The target is a DUF2945 domain-containing protein from Bdellovibrionota.

Target sequence: MSSNKMYEIGDSIQWNWMGGIIKGEILEIYHQPVTKEIKGKSIKRNGSSEKPAFLVRSEAGNLALKLVTEISRRSNKKSAAT

Starting binder sequence: SALAARLRRRRGELLAVFAASGPEVSPGEKRVMKRVRREFYERQGYSDSKVRSLMKEMNSMDQSLWKEMRAMVKDILNNQ

The two are predicted to dock like this:
Amino acid sequence: MSSNKMYEIGDSIQWNWMGGIIKGEILEIYHQPVTKEIKGKSIKRNGSSEKPAFLVRSEAGNLALKLVTEISRRSNKKSAAT
Amino acid sequence: SALAARLRRRRGELLAVFAASGPEVSPGEKRVMKRVRREFYERQGYSDSKVRSLMKEMNSMDQSLWKEMRAMVKDILNNQ
């Protein structure tokens, strides 16, 4: 949702999974459509310059592919108002 | 959150299965976590078909995802 910030590799972020919040970090950033093989499944996200896609890794070590609209900054939920 | 409230209502049962489990998530631990999650989804007002779909997803999880769910639940139960 935040429109005036740039996510960077290594940023601490969170996303929803199974009704709860998963904590993790950004490993890779894609400004174009991207497909990754995760646990033998092909996962695609249609990243763009306006809605980047991210390869993320949870604190438990699990990988996921997420659009910017599916993540948010973690921990210091300080207002990052645009 | 609503999930956290539901998990805390089952704190005793969850702590008991966590204490009885080893490094890998046991069938008993999975059973308890599935039951609590089904109750949560139903209380959120999801349709029967949506609940079935979510539970099918849980049933297909491997150990690494079960450990992720265990970590999430433990964090919730330890958070004040």

All structures and changes in binding described here are computed predictions, not confirmed by measurement.

## Design 1: Met61Ser/Met72Phe

Met61Ser/Met72Phe is predicted to weaken binding greatly relative to the reference, the best design so far, which here is the starting binder. Both methionines lie against target Trp17, Met61 from a loop and Met72 from helix 4, where it also meets Gly20 and Ile22. Serine offers less nonpolar surface and phenylalanine is less flexible, so either could spoil the fit. The variant has no reliable pose and is dropped.

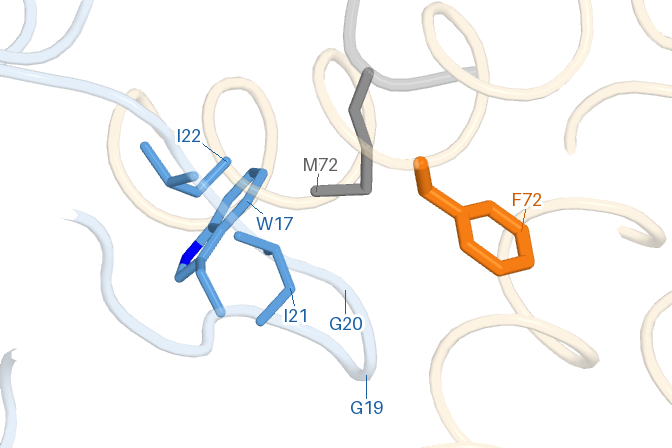
Met72Phe, laid onto the reference pose near target Trp17, Gly20 and Ile22, with the old side chain gray, the new one orange and target residues blue. Here and below, any dashes link polar atoms that lie close in one sampled model; only those that persist from model to model count as bonds in the text.

## Design 2: Glu68Ile/Met69Lys

Glu68Ile/Met69Lys is far less likely to bind, by the model. In helix 4, Glu68 hydrogen-bonds to target Ser58 and Asn62 and rests against Trp17 and Ile22, while Met69 contacts Trp17 and Met18. Isoleucine cannot make those hydrogen bonds, and lysine brings charge to a nonpolar contact, though their effects cannot be separated.

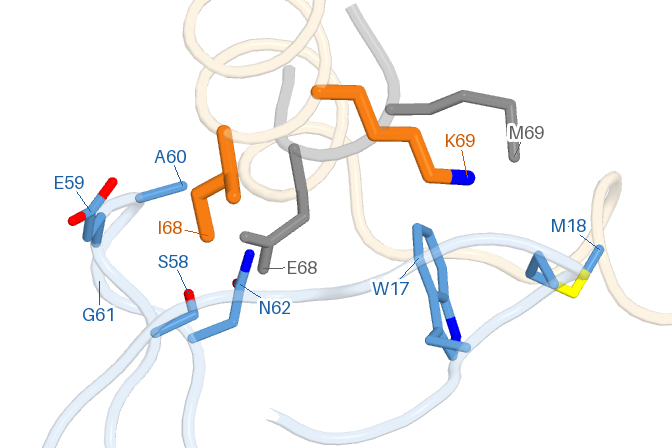
Glu68Ile/Met69Lys, laid onto the reference pose near target Trp17, Met18, Ser58 and Asn62.

## Design 3: Glu57His/Met61Tyr

Glu57His/Met61Tyr is expected to hurt badly. Glu57, in helix 3, touches target Met18, and Met61 touches Trp17. Rings may fit these places less well than flexible chains, but without a dependable pose this remains conjecture.

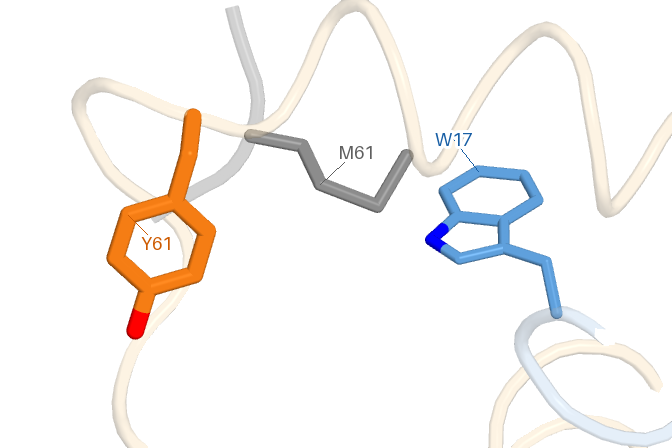
Met61Tyr, overlaid on the reference pose beside target Trp17.

## Design 4: Glu68Lys

Glu68Lys alone is predicted to be strongly deleterious. Lysine reverses the charge and cannot accept hydrogen bonds, suggesting that target Ser58 and Asn62 favor an acceptor here.

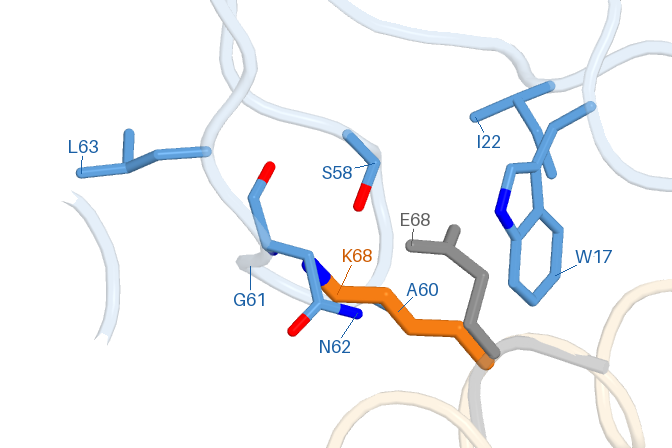
Glu68Lys, overlaid on the reference pose near target Trp17, Ser58 and Asn62.

## Design 5: Asp62Glu/Asp75Asn

The model makes Asp62Glu/Asp75Asn much less likely to bind. The binder's loop residue Asp62 forms a salt bridge with target Lys39, and Asp75 in helix 4 forms one with Lys23. Glutamate keeps the charge but extends its reach, while asparagine removes it, so either bridge might suffer.

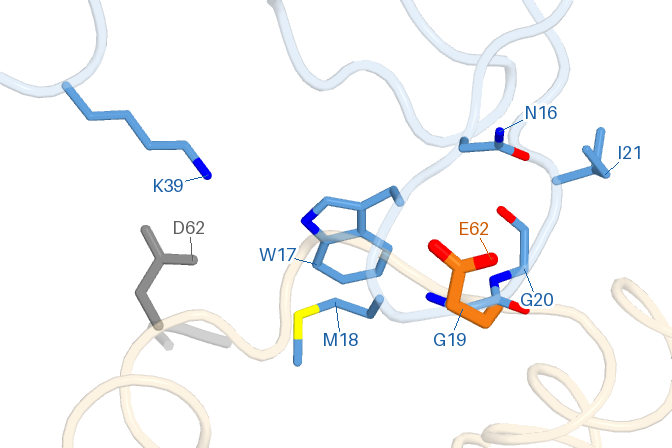
Asp62Glu, laid onto the reference pose with target Trp17, Met18 and Lys39.

## Design 6: Leu3Ser/Met61Ala

Leu3Ser/Met61Ala is predicted to be harmful, though less so than the preceding designs. Leu3 in helix 1 covers target Gly19, and Met61 meets Trp17. Both replacements are smaller and probably bury less nonpolar surface, although the variant cannot be placed reliably.

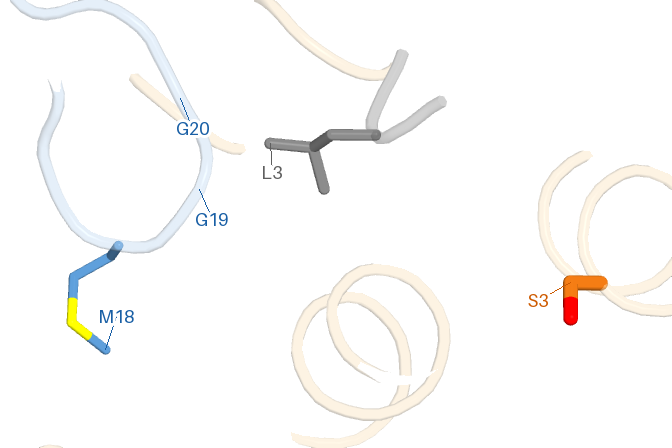
Leu3Ser, superimposed on the reference pose near target Met18, Gly19 and Gly20.

## Design 7: Glu57Ile/Met72Trp

A large weakening of binding is predicted for Glu57Ile/Met72Trp. Isoleucine puts a branched chain where Glu57 meets target Met18, and tryptophan puts a broad ring where Met72 meets Trp17, Gly20 and Ile22. Position 72 may have little room for aromatics, but neither phenylalanine nor tryptophan is tested alone.

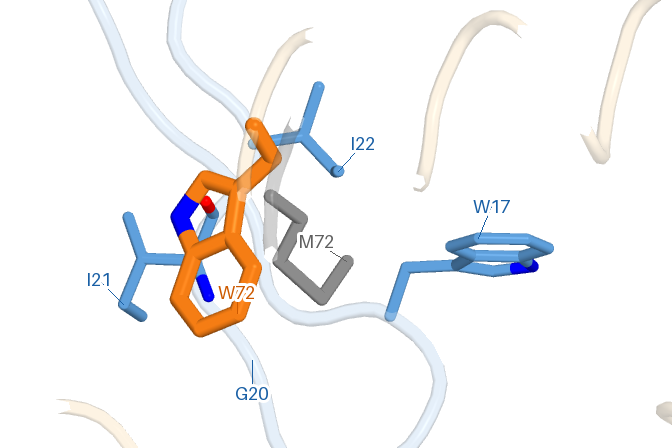
Met72Trp near target Trp17, Gly20, Ile21 and Ile22.

## Design 8: Glu68Ala

Glu68Ala is expected to hurt severely. Alanine suits a helix and adds neither bulk nor positive charge. The likely cause is therefore the loss of glutamate's own contributions, its hydrogen bonds to target Ser58 and Asn62 and its contact with Trp17 and Ile22.

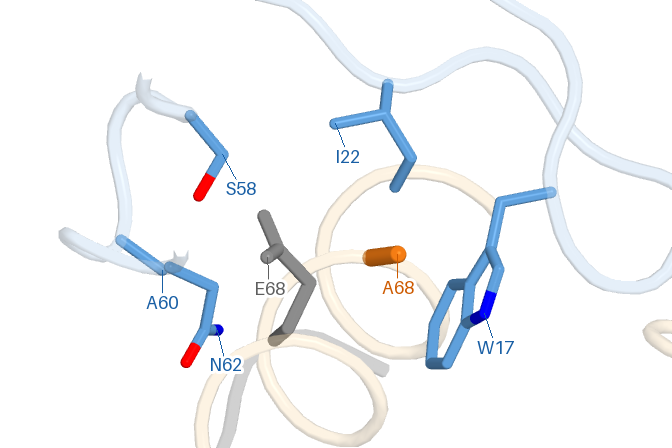
Glu68Ala, laid onto the reference pose near target Trp17, Ile22, Ser58 and Asn62.

## Design 9: Tyr41Val/Asp62Gln

Tyr41Val/Asp62Gln is predicted to be very harmful. Tyr41 in helix 2 only grazes target Met18, whereas Asp62 pairs with Lys39. Neutral glutamine cannot keep that salt bridge, though valine might also disturb the binder's own fold.

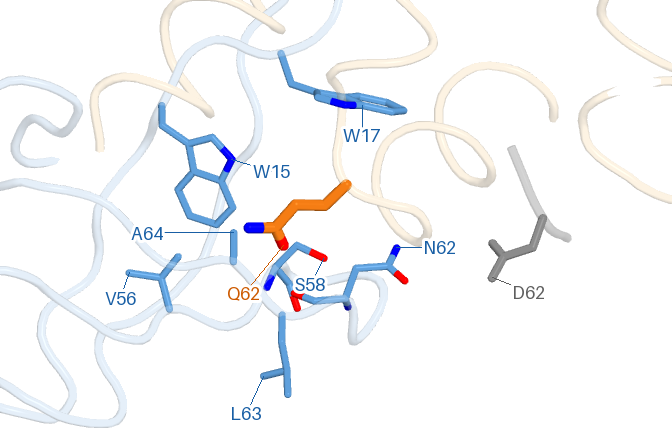
Asp62Gln, overlaid on the reference pose with target Trp15, Trp17, Ser58 and Asn62.

## Design 10: Met61Pro

By the model, Met61Pro is far less likely to bind. Proline removes the long side chain that reaches target Trp17 and constrains the backbone. It may also reshape the loop that carries the binder's Asp62.

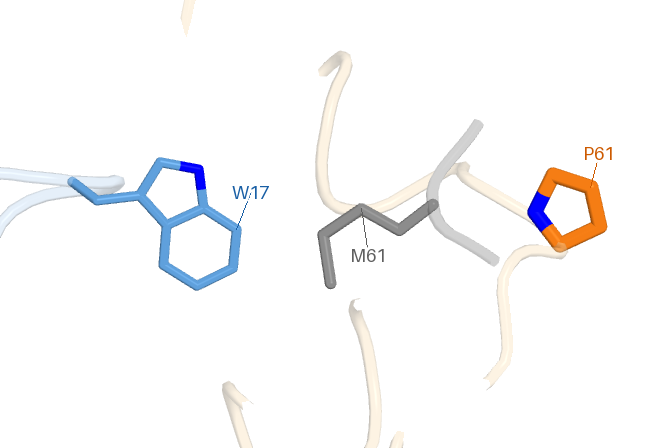
Met61Pro, superimposed on the reference pose beside target Trp17.

## Design 11: Leu65Phe/Glu68Lys

Leu65Phe/Glu68Lys is predicted to weaken binding sharply. Leu65 in helix 4 sits against target Trp17. An aromatic ring there does not rescue Glu68Lys, which presumably still costs the hydrogen bonds to target Ser58 and Asn62.

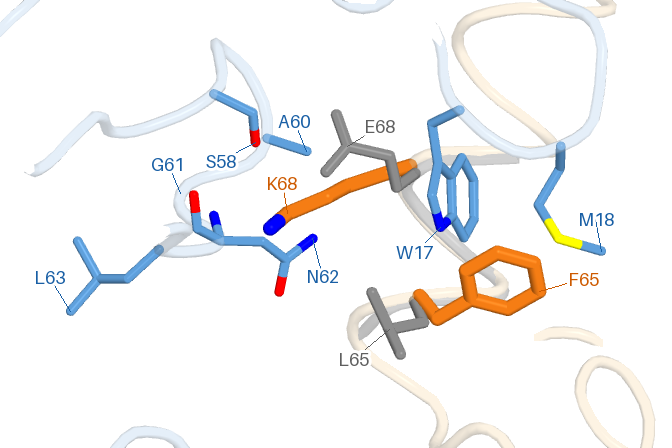
Leu65Phe/Glu68Lys, laid onto the reference pose near target Trp17, Ser58 and Asn62.

## Design 12: Glu68Gln/Asp75Glu

Glu68Gln/Asp75Glu is predicted to be highly deleterious, conservative as both changes are. Glutamine can still hydrogen-bond but lacks the charge facing target Ser58 and Asn62, and glutamate lengthens the partner of Lys23. Either charge or reach could be responsible.

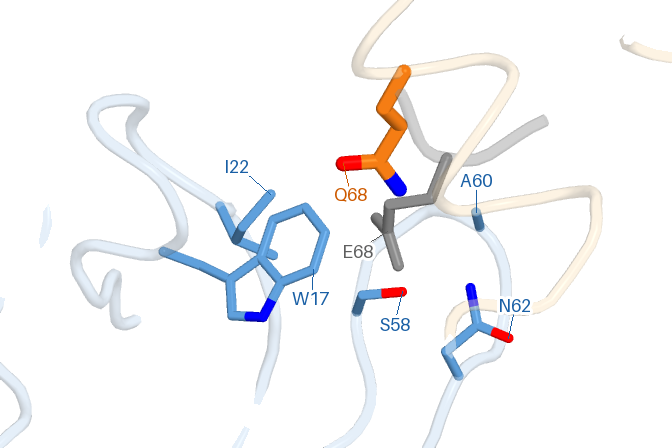
Glu68Gln near target Trp17, Ile22, Ser58 and Asn62.

## Design 13: Tyr41Lys/Glu68Met

Tyr41Lys/Glu68Met is expected to hurt considerably. Methionine could mimic glutamate's contact with target Trp17 but is a poor partner for Ser58 and Asn62. The share due to lysine, at the fringe near Met18, is unknown.

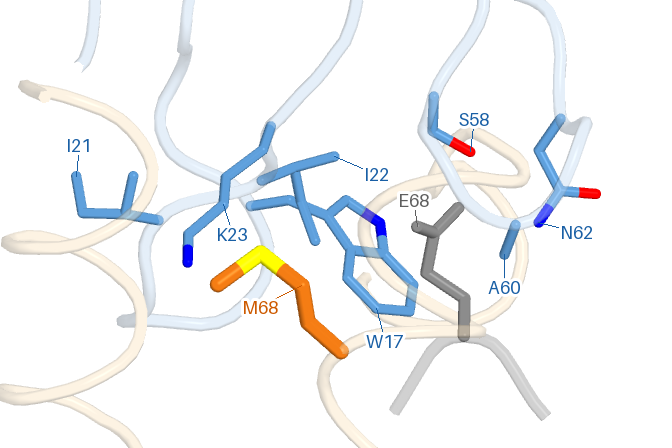
Glu68Met, overlaid on the reference pose near target Trp17, Ile22, Ser58 and Asn62.

## Design 14: Leu65Phe

Leu65Phe alone is predicted to weaken binding greatly. Like leucine, phenylalanine could in principle lie against target Trp17, yet the model finds no convincing placement for the binder. The contacts do not explain the result.

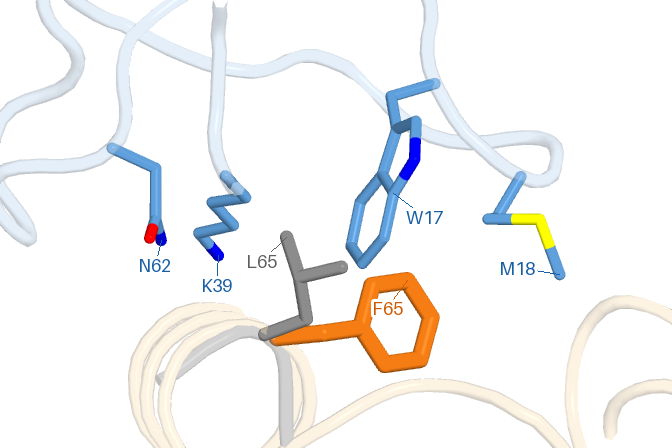
Leu65Phe, laid onto the reference pose near target Trp17, Lys39 and Asn62.

## Design 15: Tyr41Glu/Leu54Tyr

The model rates Tyr41Glu/Leu54Tyr as much less likely to bind. Tyr41 and Leu54, in helices 2 and 3, merely brush target Met18. Such slight contacts hardly account for the result, and the changes may instead upset packing within the binder.

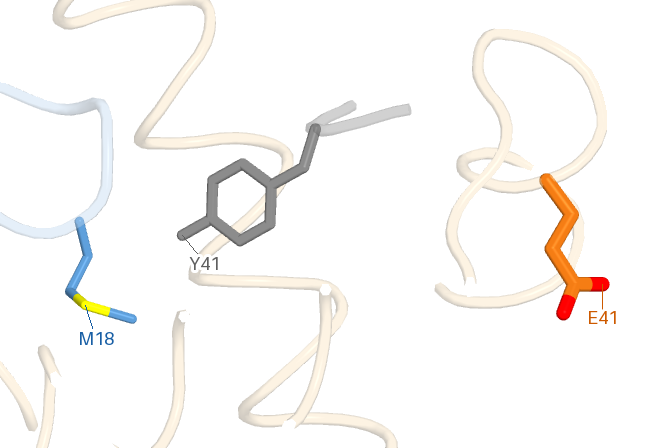
Tyr41Glu, superimposed on the reference pose near target Met18.

## Design 16: Arg37Ile/Glu68Arg

Arg37Ile/Glu68Arg is predicted to be severely harmful. Arg37 in helix 2 lies along target Met18 and hydrogen-bonds to its backbone, a bond the isoleucine side chain cannot make. Arginine at 68 repeats the charge reversal beside target Ser58 and Asn62. The starting binder remains the reference.

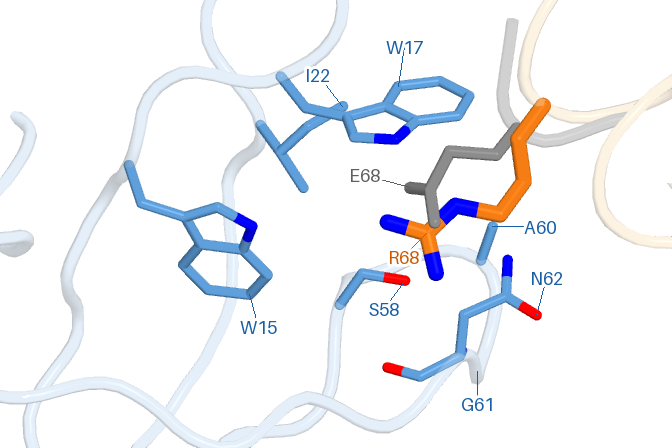
Glu68Arg, overlaid on the reference pose near target Trp17, Ser58 and Asn62.

## Design 17: Arg37Tyr

Arg37Tyr is predicted to strengthen binding greatly. Tyrosine keeps both the contact with target Met18 and the hydrogen bond to its backbone, so the list of partners does not explain the gain. Plausibly, a rigid, uncharged ring suits methionine better than flexible arginine does, while the hydroxyl supplies the bond. This design becomes the reference.

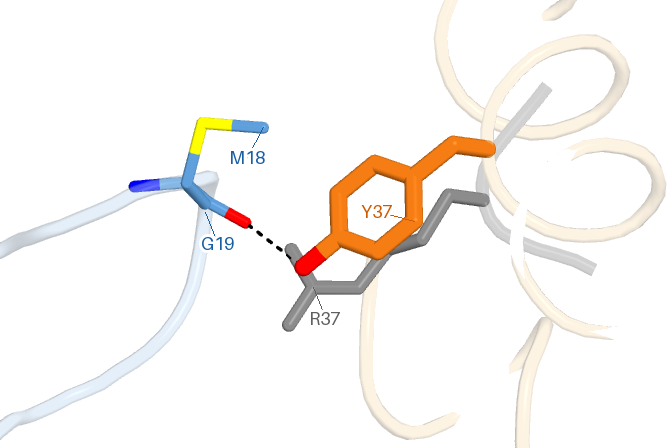
Arg37Tyr beside target Met18 and Gly19.

## Design 18: Leu65Tyr/Glu68Asp

Added to Arg37Tyr, Leu65Tyr/Glu68Asp is predicted to be beneficial, by a smaller margin. Tyr65 keeps the contact with target Trp17 and also reaches Lys39 and Asn62. Asp68 still touches Trp17 and hydrogen-bonds to Ser58 and Asn62. It gives up Ile22 but gains contact with Ala60 and a hydrogen bond to its backbone. The binder's Met72 now also meets target Ile21.

Aspartate is the only replacement tried at 68 that keeps the carboxylate, which may be why it is tolerated. Tyrosine's contrast with phenylalanine at 65 could reflect its hydroxyl, the shorter neighbor at 68 or the presence of Tyr37. Neither change can be credited alone, and both are kept.

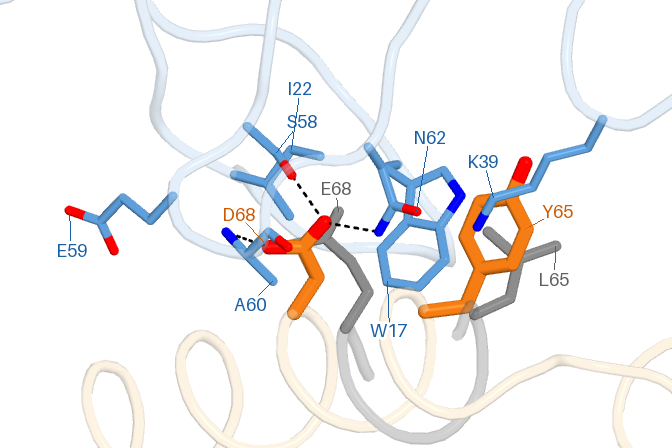
Leu65Tyr/Glu68Asp near target Trp17, Lys39, Ser58, Ala60 and Asn62.

## The resulting binder

The best design overall is Arg37Tyr/Leu65Tyr/Glu68Asp. It has a confidently modelled interface and is predicted to bind far better than the starting binder.

Final sequence: SALAARLRRRRGELLAVFAASGPEVSPGEKRVMKRVYREFYERQGYSDSKVRSLMKEMNSMDQSYWKDMRAMVKDILNNQ

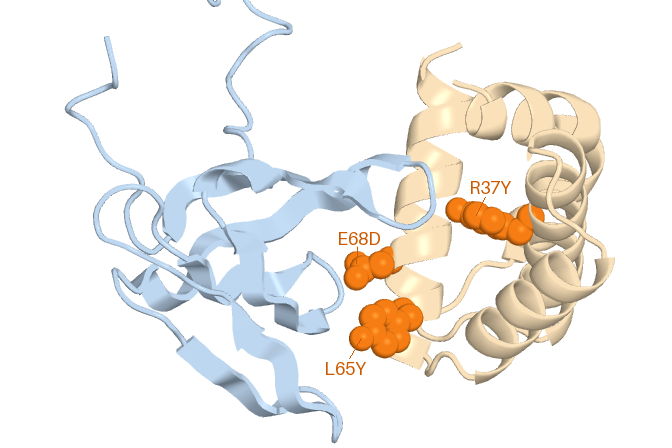
The final complex, with the target pale blue, the binder pale orange and the changed side chains as orange spheres.

The predictions favor a binder that surrounds target Trp17 and Met18 with largely nonpolar surface. Met61, Tyr65, Met69 and Met72 gather around Trp17, with Leu3 covering nearby Gly19. At position 37, the clearest single gain comes from tyrosine, which both lies against Met18 and hydrogen-bonds to its backbone.

Around this center, the model favors a carboxylate at binder position 68 facing target Ser58 and Asn62, with aspartate preferred in the company of Tyr65. The binder's Ser64 hydrogen-bonds to target Lys39 and Asn62, while Asp62 and Asp75 pair with Lys39 and Lys23.

The predictions argue against neutral or positive side chains at 68, proline at 61 and phenylalanine alone at 65. On evidence from combined changes only, they also discourage aromatics at 72, other replacements of Met61, lysine at 69, changes to Asp62 or Asp75, and replacing Tyr41 despite its marginal contact.